# A helical minibinder against a halobacterial cupin

The surface that the binder covered on the cupin type-2 domain-containing protein from Halobacteria was built from strands and their neighboring loops. The strands offered tyrosine, valine, methionine and leucine side chains, while the loops added charged groups and exposed backbone. The binder, 68 residues long, lay across this surface with two helices.

Target sequence: MATMEKVSLDAVESRMGPASVKRALAGPLGTDNIALNHYELAPGESFGFGYHRHPDQEEVFLVQSGTATFETEDGDVRVGAGEAIRFAPGEWQRGHNEGDERVVALALGAPQEMGDTDMLRHCEECGGRTHNYVEMTANRDALVTRCAECDAETGRFT

Starting binder sequence: SEKETLKRINELTNQIQAINVKYDYYFAIRADPSSSKEEKKEARRIIKELIKIKYKVAQKLLRVFLNY

Predicted structure:
């Protein structure tokens, strides 16, 4: 028999990252097949660490309020309240808030387990977009993105 | 479990920090004007290898972190 679970968003702590609020719901709900994250983006913030793709996972964003802009291989796509966008496994995407209002959105991923992520960020030292990786600071107070070509810091998130 | 996940995050972070210590050693050789051309060439090679190893460990860390 399946076991029902209910969770209140305000009972889930926000995770460190590029969004002001990211609440990971899969753990508290006990989901087996989907990842589920609730986001709040202040102006200028992004859902993820950069322009990226998930080789095994499809991802859907449902925007609840505000308007998110998604950079895609075919150009930018704006997704407003009551709209959803889907990325197939392997599609490049970068979702962010270019507006002046807070974006609230729900993100789903399936299968639940994210594989290796292929991610690009601008590297000042290399003069262009390069593959980046994420590491945690020794004292665990931040996540840092670094260029995989020259190891320069390209971003820092709390 | 949450305890096991946090332990795994800590282990991977420590692995990356150990790589960073080695990286810093060879970075200093590359930056030292008194290092020979051969020493600088070898240091650059080793630095590239260390970045590749760190990238693989960092991918594991990101997967644990994002799935936690």
């Amino acid at each position: 028999m399946a076991t029902m679970e209910k969770v209140s968003l305000d009972a889930v702590e926000s995770r460190m990252g590029p969004a002001s609020v990211k609440r990971a719901l899969a753990g508290p709900l006990g989901t087996d097949n989907i990842a589920l994250n609730h986001y709040e983006l202040a102006p200028g913030e992004s859902f993820g660490f950069g322009y990226h793709r998930h080789p095994d996972q499809e991802e859907v964003f449902l925007v609840q309020s505000g308007t998110a802009t998604f950079e895609t291989e075919d150009g930018d796509v704006r997704v407003g309240a009551g709209e959803a966008i889907r990325f197939a496994p392997g599609e490049w995407q970068r979702g962010h808030n270019e507006g002046d209002e807070r974006v609230v959105a729900l993100a789903l991923g399936a299968p639940q387990e994210m594989g290796d992520t292929d991610m690009l960020r601008h590297c000042e030292e290399c003069g262009g977009r390069t593959h980046n990786y994420v590491e945690m600071t020794a004292n665990r107070d931040a996540l840092v993105t670094r260029c995989a070509e020259c190891d320069a810091e390209t971003g820092r998130f709390t | 479990s949450e305890k096991e996940t946090l332990k795994r995050i800590n282990e991977l972070t420590n692995q990356i920090q150990a790589i960073n210590v080695k990286y810093d050693y060879y970075f200093a050789i590359r930056a030292d004007p008194s290092s020979s051309k051969e020493e600088k060439k070898e240091a650059r090679r080793i630095i590239k290898e260390l970045i590749k190893i760190k990238y693989k460990v960092a991918q594991k860390l990101l997967r644990v972190f994002l799935n936690y």

Every structure and binding outcome here was computed, and none was measured. Each replacement was made in the current lead, meaning the best binder so far, which at first was the starting design.

## I9F

I9F lowered predicted binding. In the binder's first helix, isoleucine and phenylalanine both rested against target M136. Binder F65 gained a backbone hydrogen bond to target R15, but binder T13, I16 and Q17 lost their packing against target R140, E135 and A138, respectively. The larger ring may have nudged this helix away from the surface.

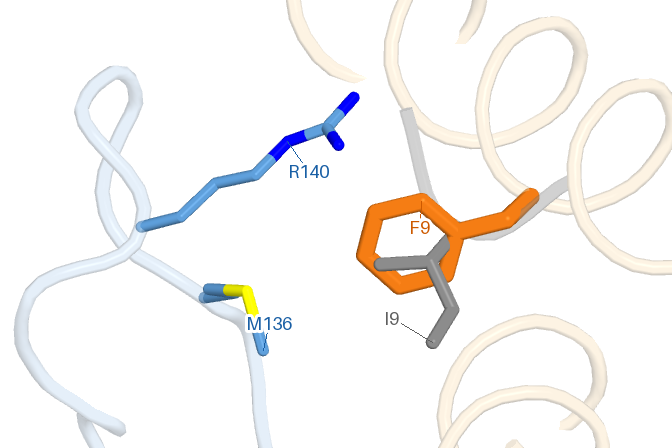
I9F beside target M136 and R140, with the old side chain in gray, the new one in orange and target residues in blue. Each close-up shows one of several predicted models, with close polar atoms joined by dashes; only those that persist from model to model count as bonds in the text.

## K54Y

Under K54Y, predicted affinity fell sharply. This second-helix lysine had lain against target Y133, hydrogen-bonded to it and formed a salt bridge with target D151, despite the nearby positive charge of target R146. The tyrosine variant could not be placed reliably, perhaps because a rigid, neutral ring could not reproduce the charge pairing.

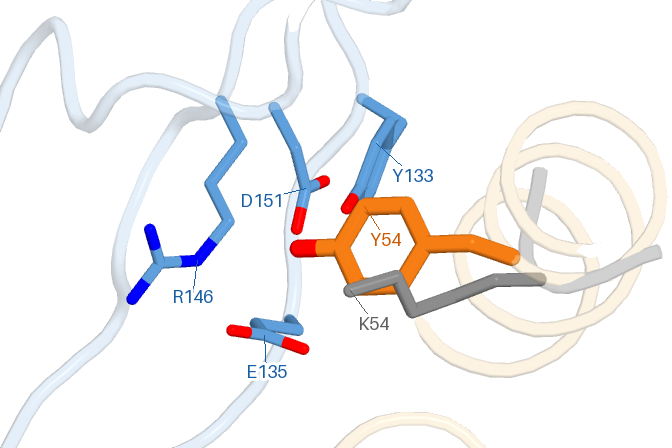
K54Y laid onto the earlier design's pose, with target Y133, E135, R146 and D151.

## R63N

The R63N variant's modelled affinity was far lower than that of the current lead. From the second helix, arginine had stretched along target M114, G115 and D116, making a salt bridge with the aspartate. With asparagine, no dependable binding arrangement emerged. It probably lacked both the reach and the charge that suited this loop.

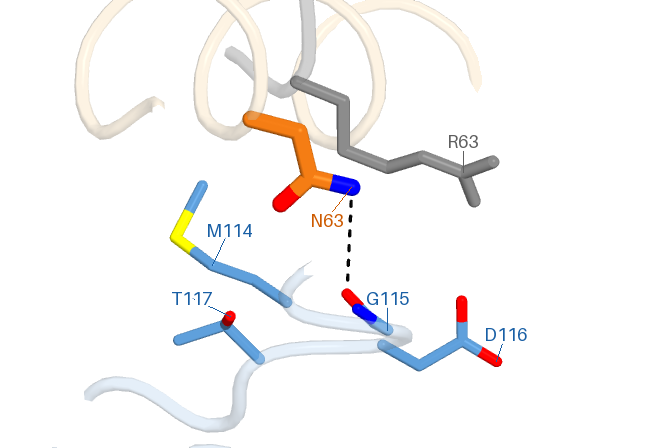
R63N beside target M114, G115, D116 and T117.

## L61Y

For L61Y, the predicted binding outlook was negative. Leucine, in the second helix, had only grazed target E135 and M136. Tyrosine reached target L143, but binder Q59 lost its packing against target D116. Placing a hydroxyl among largely nonpolar side chains may have cost more than the new contact returned.

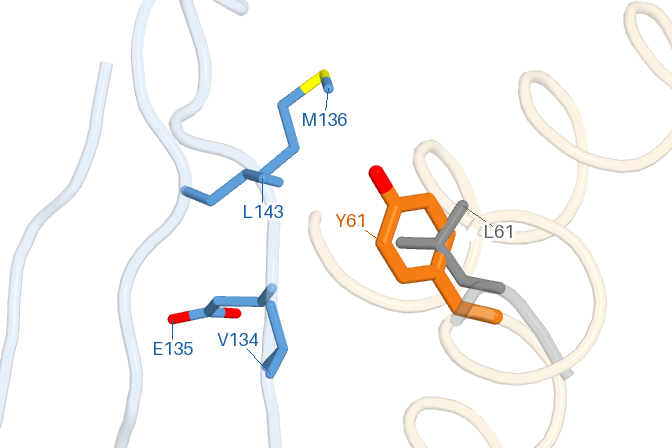
L61Y among target V134, E135, M136 and L143.

## K54E

K54E brought a large drop in predicted binding. The lysine's contacts with target Y133 and D151 gave way to an uncertain placement of the binder. Glutamate would be expected to repel that aspartate, and since neutral tyrosine had also fared badly, loss of the positive charge was a plausible common cause.

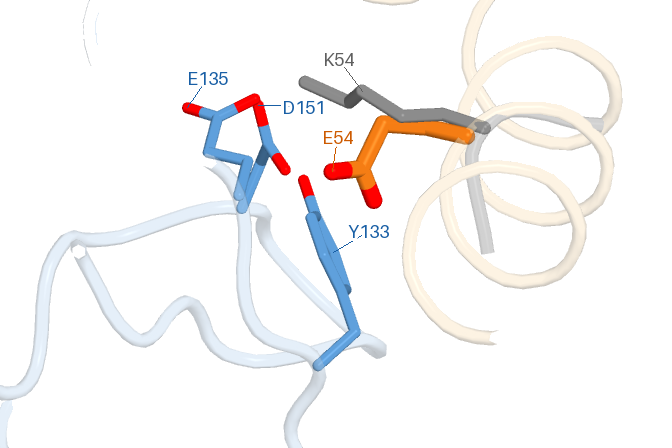
K54E laid onto the earlier design's pose, with target Y133, E135 and D151.

## A58M

Under A58M, computed affinity went down steeply. Alanine had sat directly against target Y133 from the second helix, whereas the methionine variant had no convincing fit. The helix probably passed too close to the strand to admit a long side chain. The starting design remained the current lead.

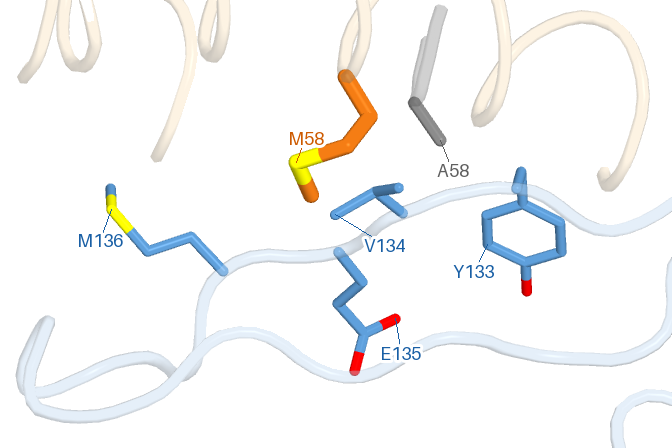
A58M facing target Y133, V134, E135 and M136.

## F65Y

Compared with the current lead, the F65Y variant had much higher predicted affinity. Near the end of the second helix, phenylalanine had nestled against target M16, M136 and L143. Tyrosine kept the latter two contacts and hydrogen-bonded to the backbone of target M16, while binder L61 settled against target E135. The hydroxyl apparently found a polar partner without pulling the ring from its nonpolar seat. This variant became the current lead.

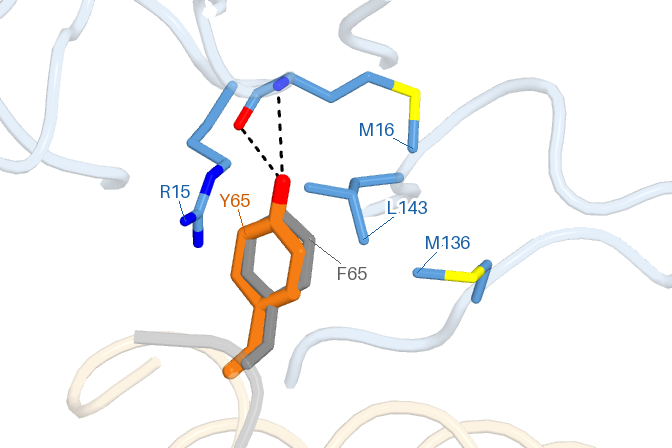
F65Y with target R15, M16, M136 and L143.

## Y68F

The computed binding outlook for Y68F was unfavorable. At the binder's terminal loop position, both residues lay against target R15 and hydrogen-bonded to it through their backbone. These unchanged contacts did not explain the decline, and tyrosine was kept.

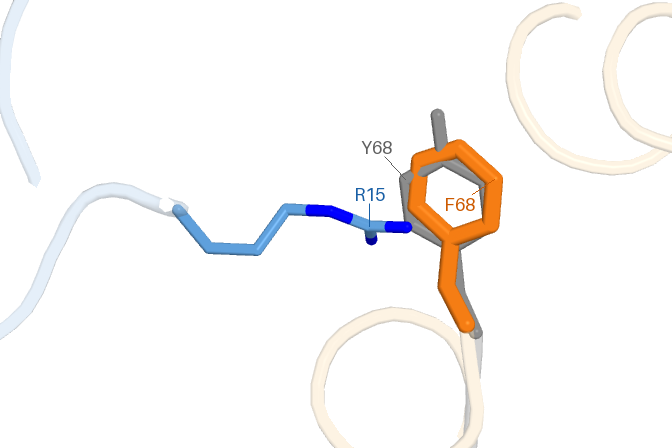
Y68F next to target R15.

## L61F

L61F raised predicted binding. In the current lead, leucine had leaned on target E135 alone, but phenylalanine spread across target V134, E135, M136 and L143. Binder R63 also gained packing against target M114. The ring seemed to fill a hydrophobic patch without the polar burden of tyrosine, although L61Y had been assessed before F65Y was present. L61F was carried forward with F65Y.

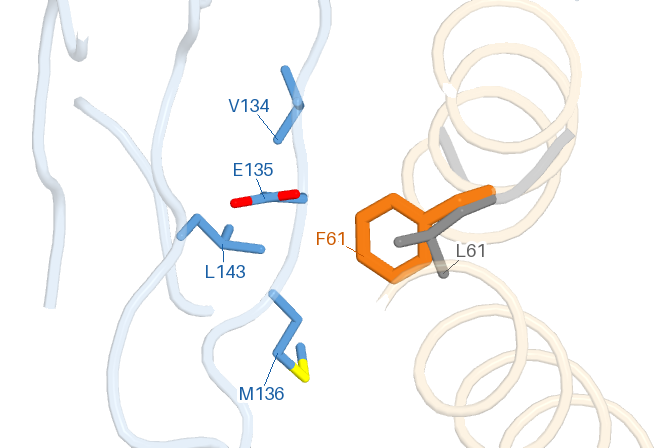
L61F among target V134, E135, M136 and L143.

## F61R

Under F61R, expected affinity dropped a long way. The ring's contacts with target V134, E135, M136 and L143 had no trustworthy counterpart, because the variant's position on the target was unresolved. Even with a glutamate nearby, arginine's charge was probably ill suited to this mostly oily patch.

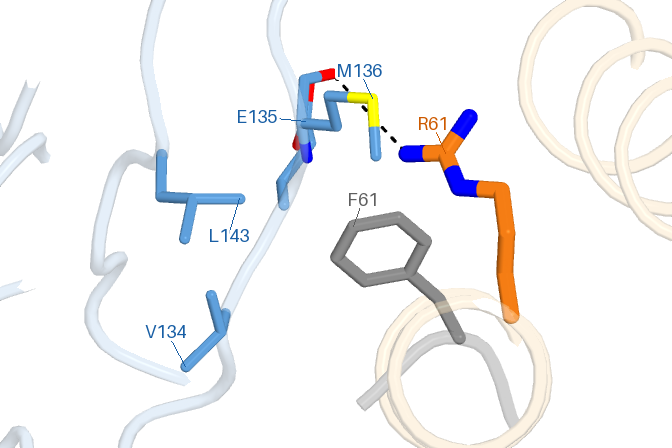
F61R with target V134, E135, M136 and L143.

## F61A

The F61A variant's predicted affinity was far below that of the current lead. Alanine kept no consistent hold on the patch that the ring had covered. Binder T13, N14 and Q17 also lost contacts with target R140 or M136, and new ones from binder I9, I51 and Y65 did not compensate. The position appeared to need bulk as well as nonpolar character, and phenylalanine stayed.

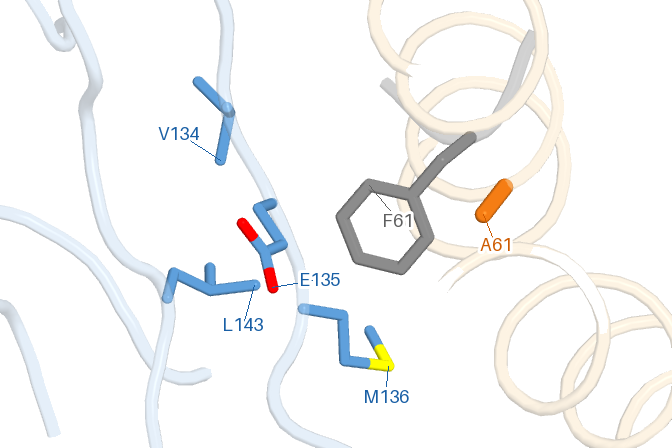
F61A facing target V134, E135, M136 and L143.

## Y68R

For Y68R, the modelled binding outlook was roughly neutral. Arginine preserved the backbone hydrogen bond and packing with target R15, though it brought two positive charges together, and binder R63 lost contact with target M114. Given the phenylalanine result, this terminus may have preferred a polar tip, but the contacts did not establish why. The current lead kept tyrosine.

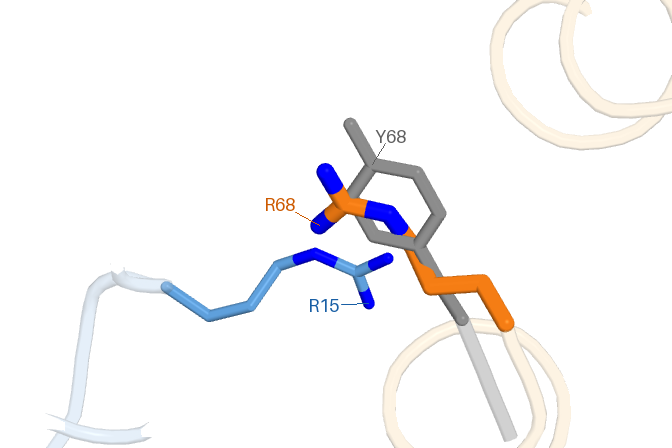
Y68R next to target R15.

## T13S

T13S left predicted binding about where it was. Threonine, in the first helix, had pressed against target M136 and R140, while serine only brushed those residues and target T137. Binder N10 gained packing against target R140, and binder R63 lost it against target M114. The threonine's methyl group seemed dispensable, but the replacement was not adopted.

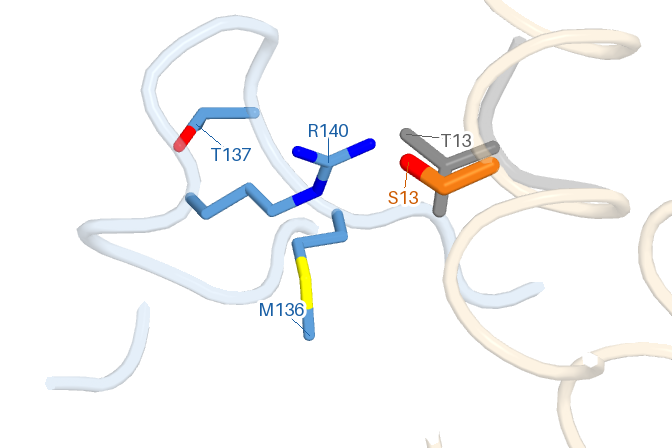
T13S near target M136, T137 and R140.

## L66A

Under L66A, predicted affinity went up. Like leucine, alanine touched target M114 from the end of the second helix, but its backbone also hydrogen-bonded to target K22 and N37. Binder Y65 added a backbone hydrogen bond to target K22, and binder E2 formed a salt bridge with target R15. Binder L62 shifted from target V134 to M114, while binder N20 and F61 lost contacts with target E135.

Trimming the side chain plausibly let the helix end approach polar partners that had been out of reach. This variant became the current lead.

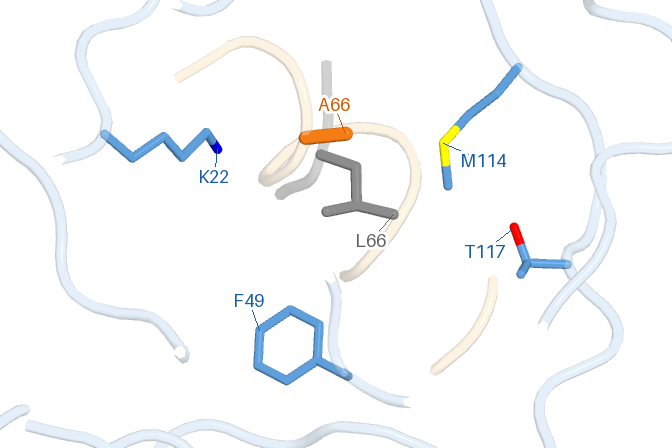
L66A with target K22, F49, M114 and T117.

## Q59Y

The Q59Y variant's computed affinity was lower than that of the current lead. Glutamine, in the second helix, had rested against target D116 and hydrogen-bonded to the backbone of target T117. Tyrosine lay over target G115 and D116 and bonded to the aspartate instead, while binder L62 regained contact with target V134. The lost backbone bond may have been worth more than these additions, and glutamine was retained.

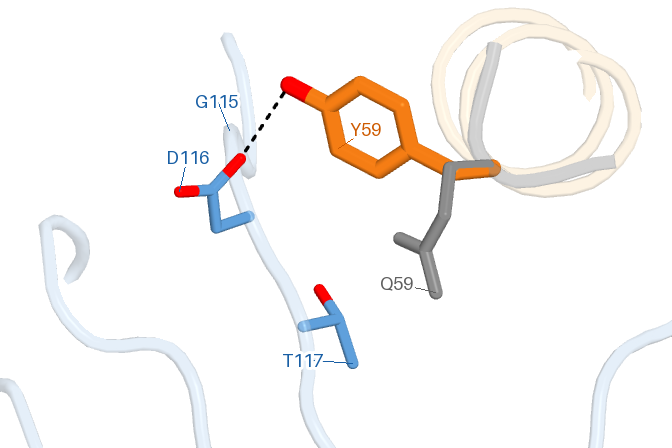
Q59Y beside target G115, D116 and T117.

## T13V

The predicted binding outlook for T13V was essentially unchanged. Valine, similar in shape to threonine, kept the contacts with target M136 and R140. Elsewhere, binder N20 and L62 gained contacts, while binder I9 lost its packing and binder Y65 and A66 lost backbone hydrogen bonds to target K22 and N37, respectively. Together with T13S, this suggested that neither the hydroxyl nor the methyl was essential. Threonine stayed.

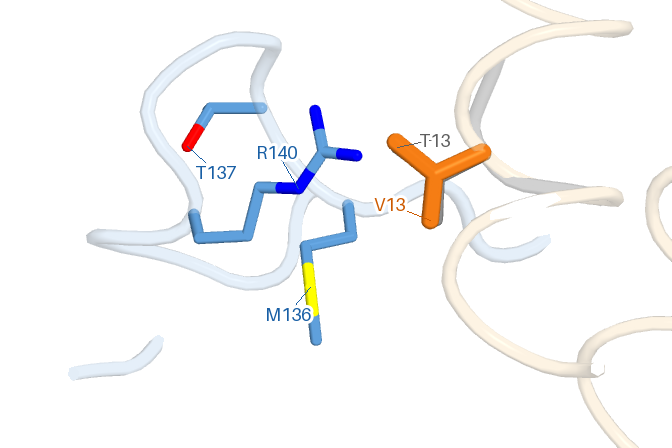
T13V near target M136, T137 and R140.

## The final design

The best design carried L61F, F65Y and L66A. It was predicted to bind far better than the starting design, and its interface was modelled with confidence.

Final binder sequence: SEKETLKRINELTNQIQAINVKYDYYFAIRADPSSSKEEKKEARRIIKELIKIKYKVAQKFLRVYANY

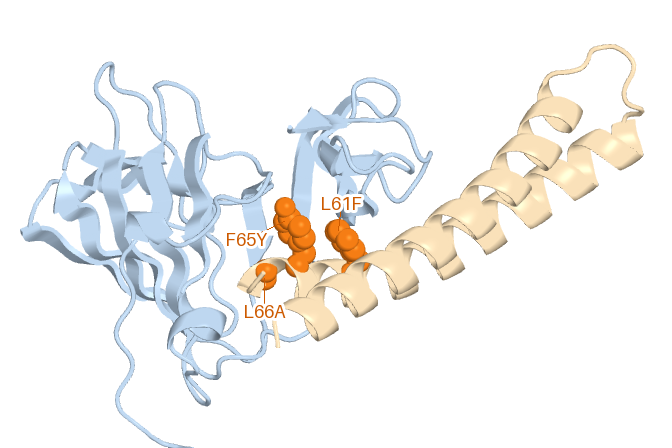
The final complex, with the target in pale blue, the binder in pale orange and the side chains changed by L61F, F65Y and L66A as orange spheres.

## What this target wanted from a binder

The predictions placed most of the weight on the binder's second helix. They favored phenylalanine at 61 over target V134, M136 and L143, and tyrosine at 65, where a hydroxyl could reach the backbone of target M16. They also favored lysine at 54 and arginine at 63, opposite target D151 and D116, and glutamine at 59 for the backbone of target T117. Alanine was preferred at 58 and 66, apparently because it allowed a close approach.

Binder position 13 tolerated threonine, serine or valine, and position 68 accepted tyrosine or arginine. The predictions argued most strongly against removing the positive charge at 54 or 63, crowding 58, or putting a charged or tiny side chain at 61. Tyrosine at 59 or 61 and phenylalanine at 9 or 68 were also disfavored, so the value of an aromatic ring, with or without a hydroxyl, depended on where it sat.